The site on this bacterial MerR family transcriptional regulator poses a problem of mixed chemistry. A largely nonpolar helical surface lies beside loops rich in acidic and other polar side chains, and a binder must cover the first without leaving buried polar groups unpaired in the second. The starting design is a 65-residue minibinder that presents two helices to the site.

Target sequence: MPAESSQPTRVVIADDQTLIADALASLLAMDPGIDVVGVCHDGDEAWRLVVEQRPDVALLDVEMPRRSGLDVAAQIHRDQPTCTVIILTTFARPGLLTQSLAAHVSGFLVKDSEVEEVVAAIHKVRAGERVVDSALALAALTSPPNPLTDREREALRAAKDGAPLRAVADALSLAPGTVRNYLSSAIAKLGTRSRIEAAGIAQENGWL

Starting binder sequence: PMSPRERRRRLERRLMDLAEVLVRQTREFAERVREHGLSEEEERELVELRFAYRLLVAIARRLAQ

Here is the predicted structure of the unmutated complex.
Amino acid sequence: MPAESSQPTRVVIADDQTLIADALASLLAMDPGIDVVGVCHDGDEAWRLVVEQRPDVALLDVEMPRRSGLDVAAQIHRDQPTCTVIILTTFARPGLLTQSLAAHVSGFLVKDSEVEEVVAAIHKVRAGERVVDSALALAALTSPPNPLTDREREALRAAKDGAPLRAVADALSLAPGTVRNYLSSAIAKLGTRSRIEAAGIAQENGWL
Amino acid sequence: PMSPRERRRRLERRLMDLAEVLVRQTREFAERVREHGLSEEEERELVELRFAYRLLVAIARRLAQ
């Protein structure tokens, strides 16, 4: 008779598409085993809600303003490890699966999944199961590893929207020459000719 | 505390509100695609509109029984 097994699973939903976030919240609230305790639309809000609400499960979109869902998932693993994470994304790329596995997420779903699979995944991860297709997990393991260092990733993330070198350096508290070296290294490693091109390839592969 | 009947009526109103948003967004999407074709960003938007539609259908099915 565990009292905790009879309590609803507390869920936070983060998706920058308001219609999807609201529809998910309404659907999940119909399950008596689920309590939606927060809904938000960007990664900074998602982290704040996880800290404030201490949910059992965070259902995160990957592509959100300010912070990606994968960055939030990594922080949850480090600082709120009792919260399990399910990624729900529009497109599943092998690089995203690799990064999700490295962030220790318990579920990885696409927005082409059956809706019932999303509801079931919440209950499964709460019960300690993983919801990651083994064929997709194998594909992720055979993907190229991330060639970028942490510093190259930081510099490329800060520069991806066209920010001038000095602005990137100021944002990272680094000398401009240091940032230039990181960006040049990232550009060369990815076989590209510009930081915009490099950022695009890195994002496609889940390396940012 | 809300009775089951009251909860059902509130959820029905919520479903209708969400459906109105979906219809509006789908019309706006169709206008853009008809005039400009389908960009990479619009392919992503189409996937998300279809997912939103399937979420609303799931809500409606659960309301029906």

All structures described here, and every gain, loss or tie in binding, come from computation rather than measurement. Each trial alters the running best, initially the starting design.

## Trial 1: I59L

I59L may make the binder less potent than the running best, according to the prediction. In the second helix, I59 rests against target L27 and M30. Leucine keeps both and adds target S26, so lost contacts do not explain the decline; branching near the backbone may simply fit better here.

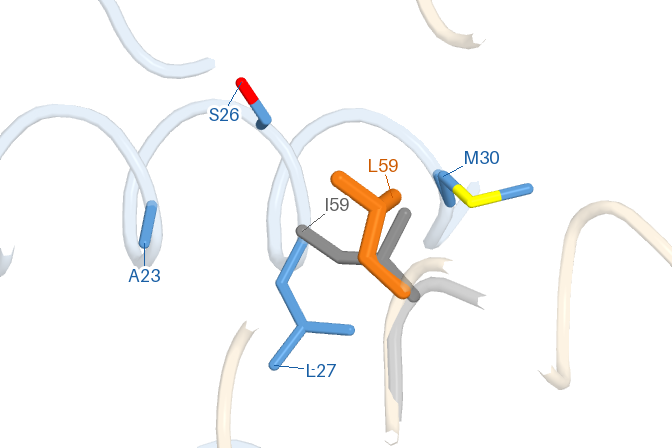
I59L beside target A23, S26, L27 and M30, with the old side chain gray, the new one orange and target residues blue. Only one of the repeated predictions is pictured each time, with dashes for its possible hydrogen bonds; the discussion ignores those that don't recur across predictions.

## Trial 2: L18I

L18I is expected to weaken the complex. From the first helix, L18 spans target L19, D22 and A23, whereas isoleucine reaches only A23. Binder E48 and A58 also lose touch with target I20 and L27, respectively, suggesting that the altered branching unsettles the wider fit.

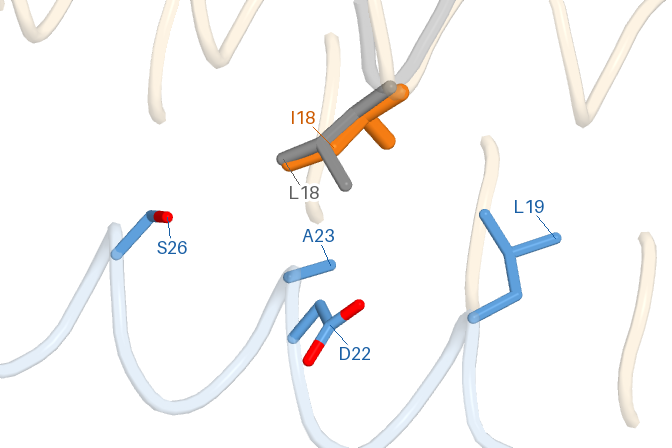
L18I with target L19, D22, A23 and S26.

## Trial 3: R14L and R44Y

Following R14L and R44Y, predicted binding is greatly reduced. In the first helix, residue 14 trades a hydrogen bond to target S26 for packing against D22 and A23. In the second, Y44 retains arginine's contacts with target T90 and F91 and adds a hydrogen bond to T90. Binder L18 and L22 both lose packing, but this trial cannot apportion the blame.

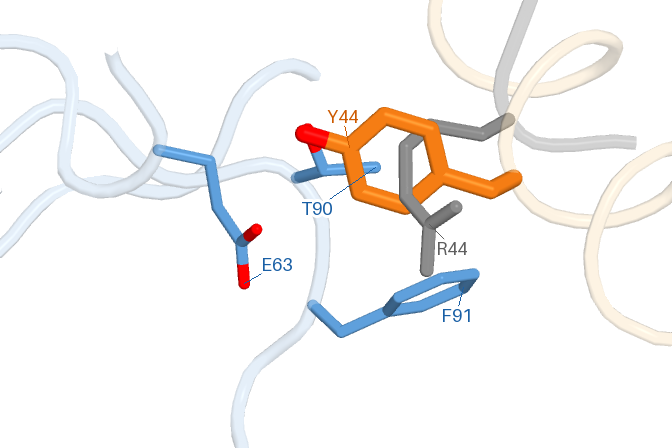
R44Y with target E63, T90 and F91.

## Trial 4: V23E and R44Y

What V23E and R44Y do is boost predicted binding, and both enter the running best. Binder residue 23, in the first helix, has no lasting target contact in either form. Y44 again hydrogen-bonds to target T90 and lies against F91, a natural partner for an aromatic ring. Neither change is isolated, although the contrast with trial 3 casts suspicion on R14L there.

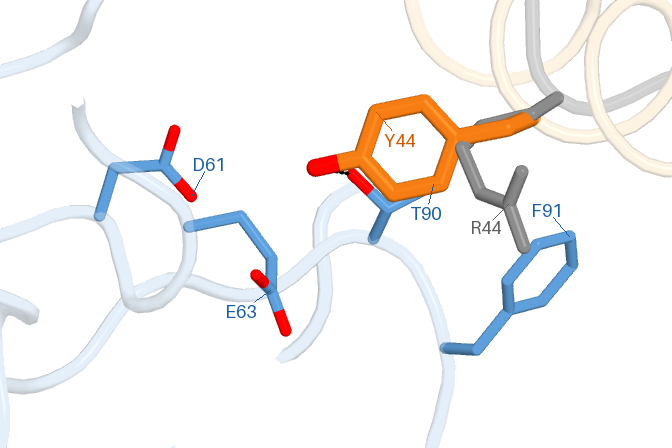
R44Y with target D61, E63, T90 and F91.

## Trial 5: A19V

By the model's reckoning, the A19V variant is a stronger binder than the running best, and it is carried forward. Neither side chain at this first-helix position consistently touches the target. Valine might improve packing within the binder, but the interface contacts offer no explanation.

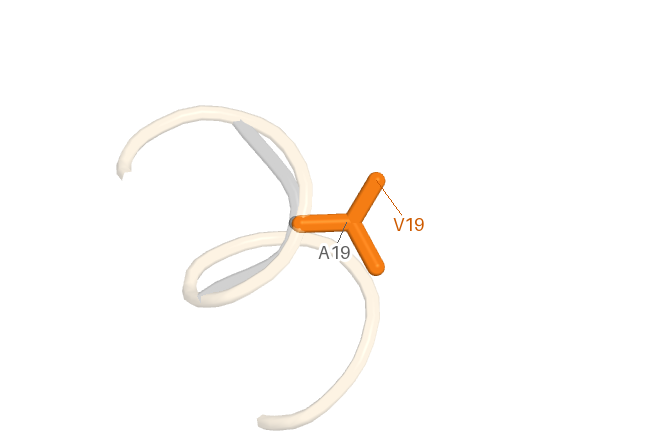
A19V, with no target residue near enough to draw.

## Trial 6: V21F

If V21F is made, modelled binding is likely to be poorer. V21, in the first helix, touches target L19. Phenylalanine extends to target T18 as well, but binder L18 loses its own contact with L19, so the ring may be displacing a useful neighbour.

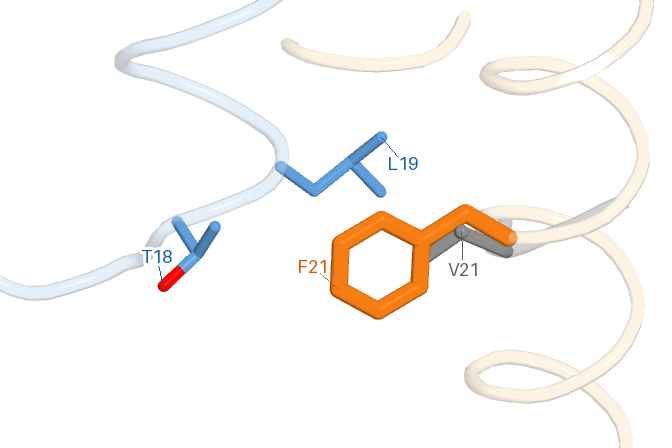
V21F with target T18 and L19.

## Trial 7: F51Q and L55F

F51Q with L55F may render the binder far less potent, as modelled. Midway along the second helix, F51 contacts target I20, L88 and K111; polar glutamine keeps only K111. Phenylalanine at 55 gains target I20 and L27 but gives up V115, while binder Y44 parts from T90. The added ring apparently cannot replace the one removed, though either change could be harmful.

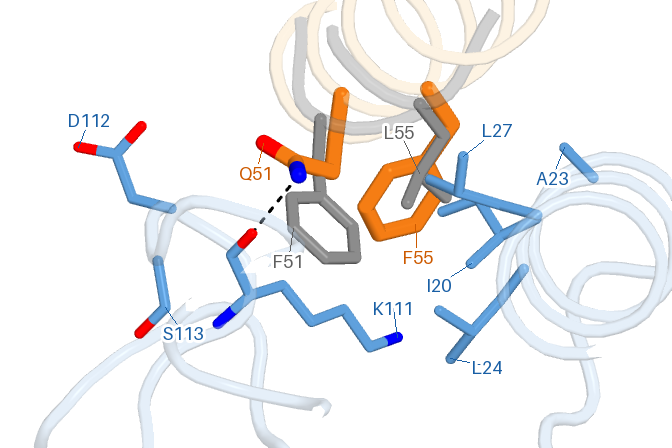
F51Q and L55F with target I20, A23, L24, L27 and K111 to S113.

## Trial 8: L18F and V21F

L18F and V21F together are expected to weaken the complex severely. Both rings touch target L19, but residue 18 loses target D22, and binder E48 loses target I20. The decline exceeds that of V21F alone, suggesting that a ring at 18 adds to the crowding.

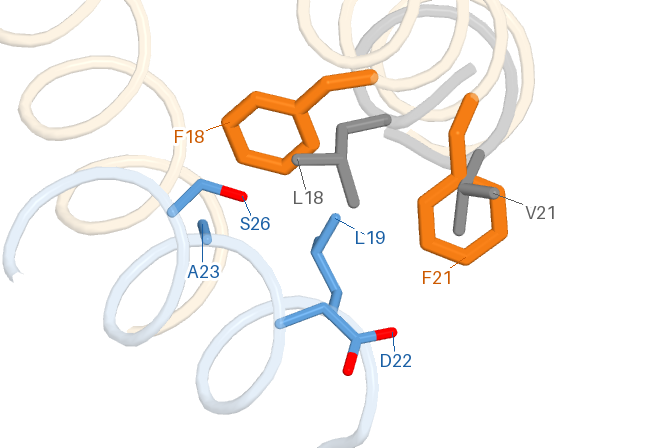
L18F and V21F with target L19, D22, A23 and S26.

## Trial 9: R14K and A52R

Following R14K and A52R, computed binding falls sharply. Residue 14 only grazes the target, before and after. In the second helix, A52 sits against target L19; arginine adds I20 and a hydrogen bond to Q17. However, binder L18, L55 and L63 lose target D22, V115 and M30, respectively, plausibly because a long, charged side chain shifts the helices.

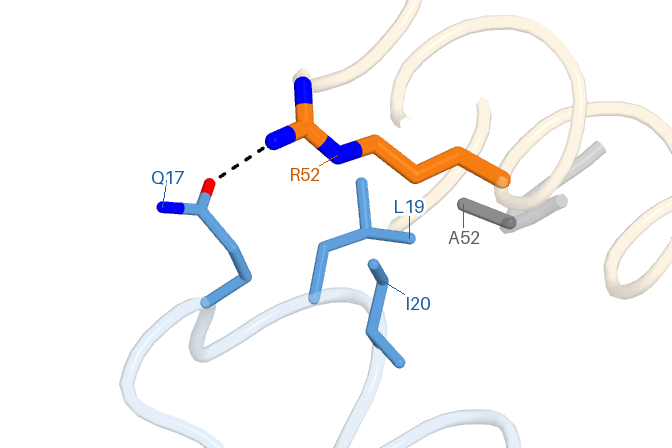
A52R with target Q17, L19 and I20.

## Trial 10: R14L and L63H

What R14L and L63H do is cut predicted binding substantially. Residue 14 loses its faint contact with target S26. Near the end of the second helix, the more polar histidine merely brushes target M30, which leucine had covered. Binder L11 also leaves M30, and L18 leaves target D22 and A23. Uncovering the methionine may matter, but R14L remains a suspect.

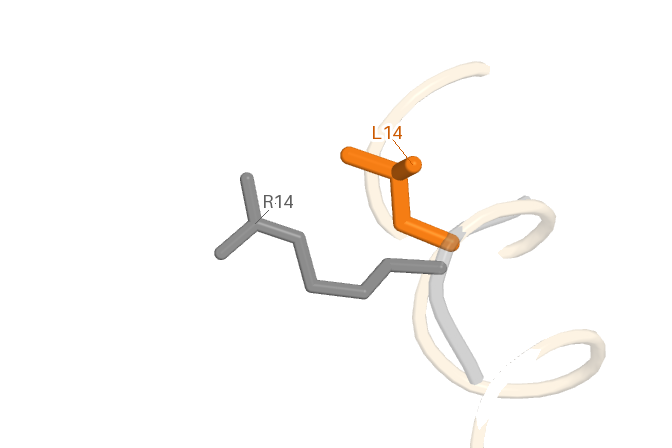
R14L, with the old binder overlaid on the new pose and no target residue near enough to draw.

## Trial 11: Y44M and A52W

By the model's reckoning, the variant with Y44M and A52W is a much weaker binder. Y44 contacts target E63, T90 and F91; methionine keeps only T90, without the hydrogen bond. Tryptophan at 52 adds target I20, yet binder L18 loses all its packing partners. As in trial 9, bulk at 52 may be pushing the first helix aside, although losing the tyrosine could also contribute.

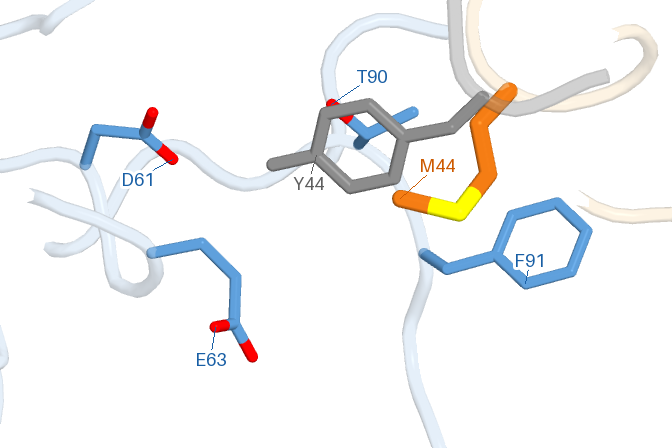
Y44M with target D61, E63, T90 and F91.

## Trial 12: L22F

If L22F is made, predicted binding is comparable, and the running best stands. Either side chain reaches from the first helix to target L19, so the ring seems to fit without adding anything. Binder R54 loses its hydrogen bond to the target S113 backbone at no evident net cost.

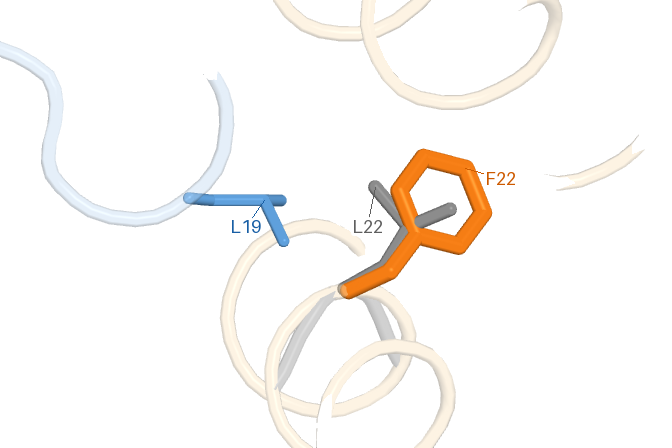
L22F with target L19.

## Trial 13: R54H and A58G

R54H with A58G may lower the binder's computed potency. From the second helix, R54 forms a salt bridge with target D112 and hydrogen bonds to the backbone of D112 and S113. Histidine, shorter and mostly neutral, makes none of these. Glycine, which tends to destabilize helices, gives up most of A58's packing against target L27 and V115. Either loss could account for the decline.

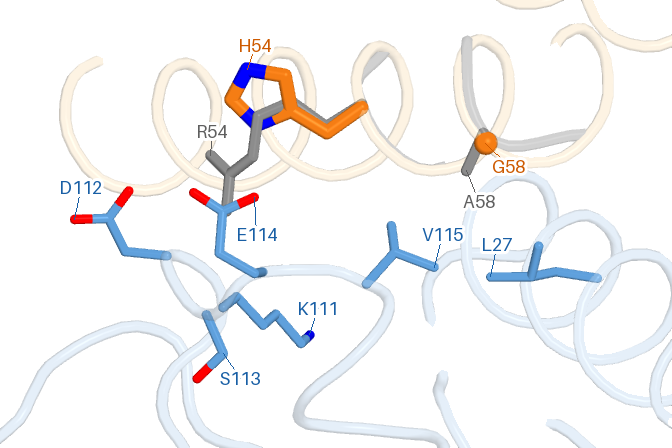
R54H and A58G with target L27 and K111 to V115.

## Trial 14: L22V and I59M

L22V and I59M are expected to weaken the complex. Valine still touches target L19. I59 now lies against target A23 and L27, and methionine exchanges A23 for S26 and M30. Binder L18 loses target L19 and D22. As in trial 1, a wider reach from 59 accompanies a decline, though the smaller residue at 22 may share responsibility.

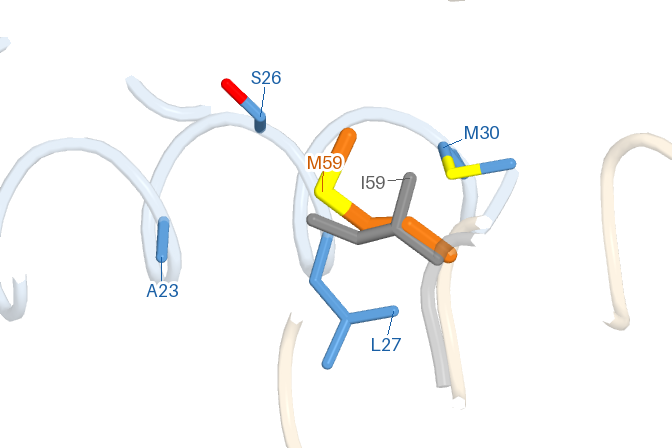
I59M with target A23, S26, L27 and M30.

## Trial 15: Y44F and V47T

Following Y44F and V47T, modelled binding is essentially unaltered, and neither is kept. F44 retains target E63, T90 and F91 but cannot hydrogen-bond to T90. A helical turn away, residue 47 keeps T90 and loses F91. The ring at 44 seems more important than its hydroxyl, although a new hydrogen bond from binder R54 to the target K111 backbone may compensate.

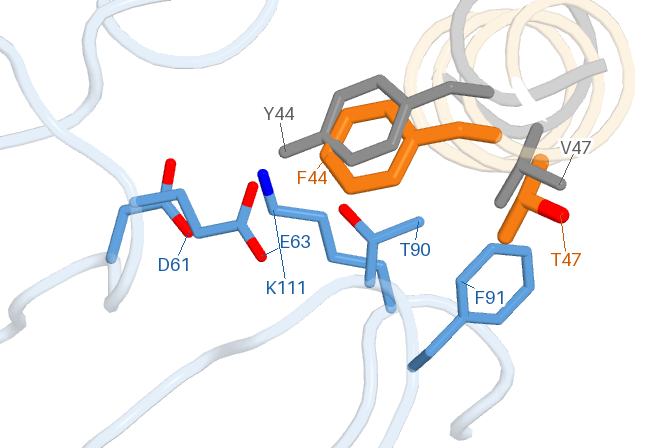
Y44F and V47T with target D61, E63, T90, F91 and K111.

## Trial 16: L11I and L56F

What L11I and L56F do is reduce predicted binding markedly. In the first helix, residue 11 keeps its contact with target M30. In the second, L56 scarcely meets target A23, whereas phenylalanine presses against both L19 and A23. Crowding by the ring is conceivable, but the contacts do not explain so large a loss.

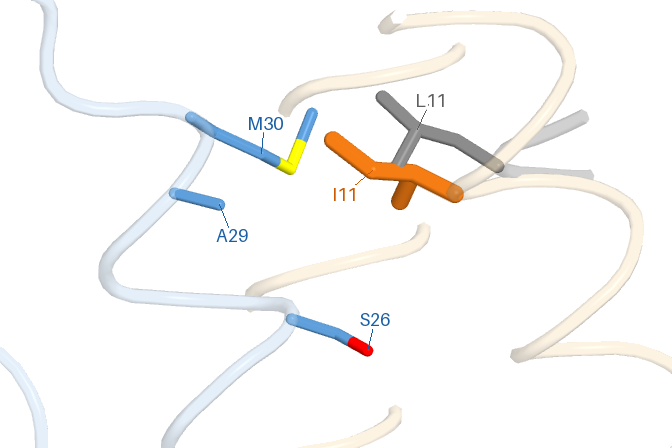
L11I with target S26, A29 and M30.

## Trial 17: L15N

By the model's reckoning, the L15N variant is a weaker binder than the running best. Neither residue has a persistent target contact, and binder I59 even gains target S26 and M30. Asparagine is polar and a poor helix former, so the cost may lie in the stability of the first helix.

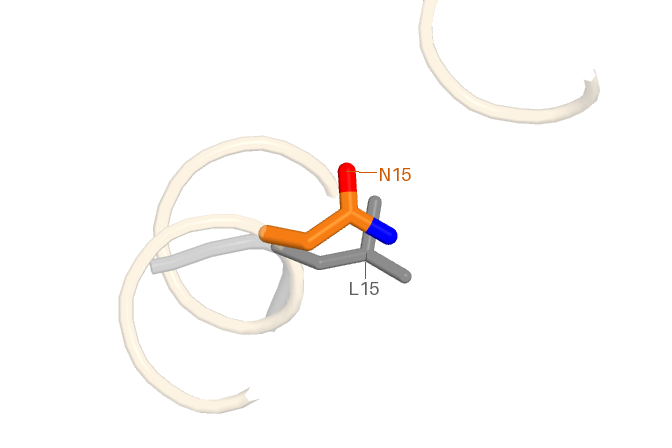
L15N, with no target residue near enough to draw.

## What the predictions favor

The overall best is the design from trial 5, carrying A19V, V23E and R44Y. It is predicted to bind better than the start, with a confidently modelled interface.

Final binder sequence: PMSPRERRRRLERRLMDLVEVLERQTREFAERVREHGLSEEEEYELVELRFAYRLLVAIARRLAQ

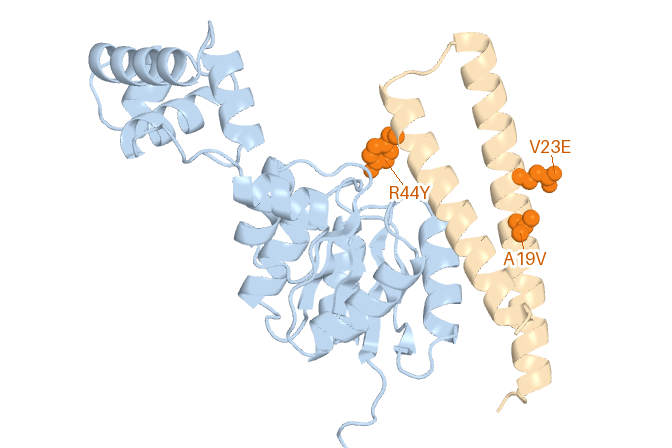
The final complex, with the target pale blue, the binder pale orange and side chains that differ from the start as orange spheres.

Against the target's helical surface, the predictions favor closely fitted aliphatic side chains. Binder L18, V21, L22 and A52 surround target L19, while L55, A58 and I59 cover A23, L24, L27 and V115. Binder L11, R62 and L63 enclose target M30. Shape matters, since even swapping leucine and isoleucine at 18 or 59 lowers predicted binding.

Toward the loops, the favored designs place an aromatic ring at 44 against target T90 and F91, phenylalanine at 51 against I20, L88 and K111, and arginine at 54 to pair with D112. Support for these choices comes from paired changes only. Binder E48 forms a salt bridge with target K111 but lies near acidic D15, D16 and D61, and no alternative is tested.

The predictions argue against extra bulk at binder positions 18 and 21 and against asparagine at 15. Less certainly, they disfavor large residues at 52 and 56, replacing R14, and polar residues at 51 and 63. Position 22 tolerates phenylalanine, but elsewhere a larger side chain often gains contacts at the expense of its neighbours' packing.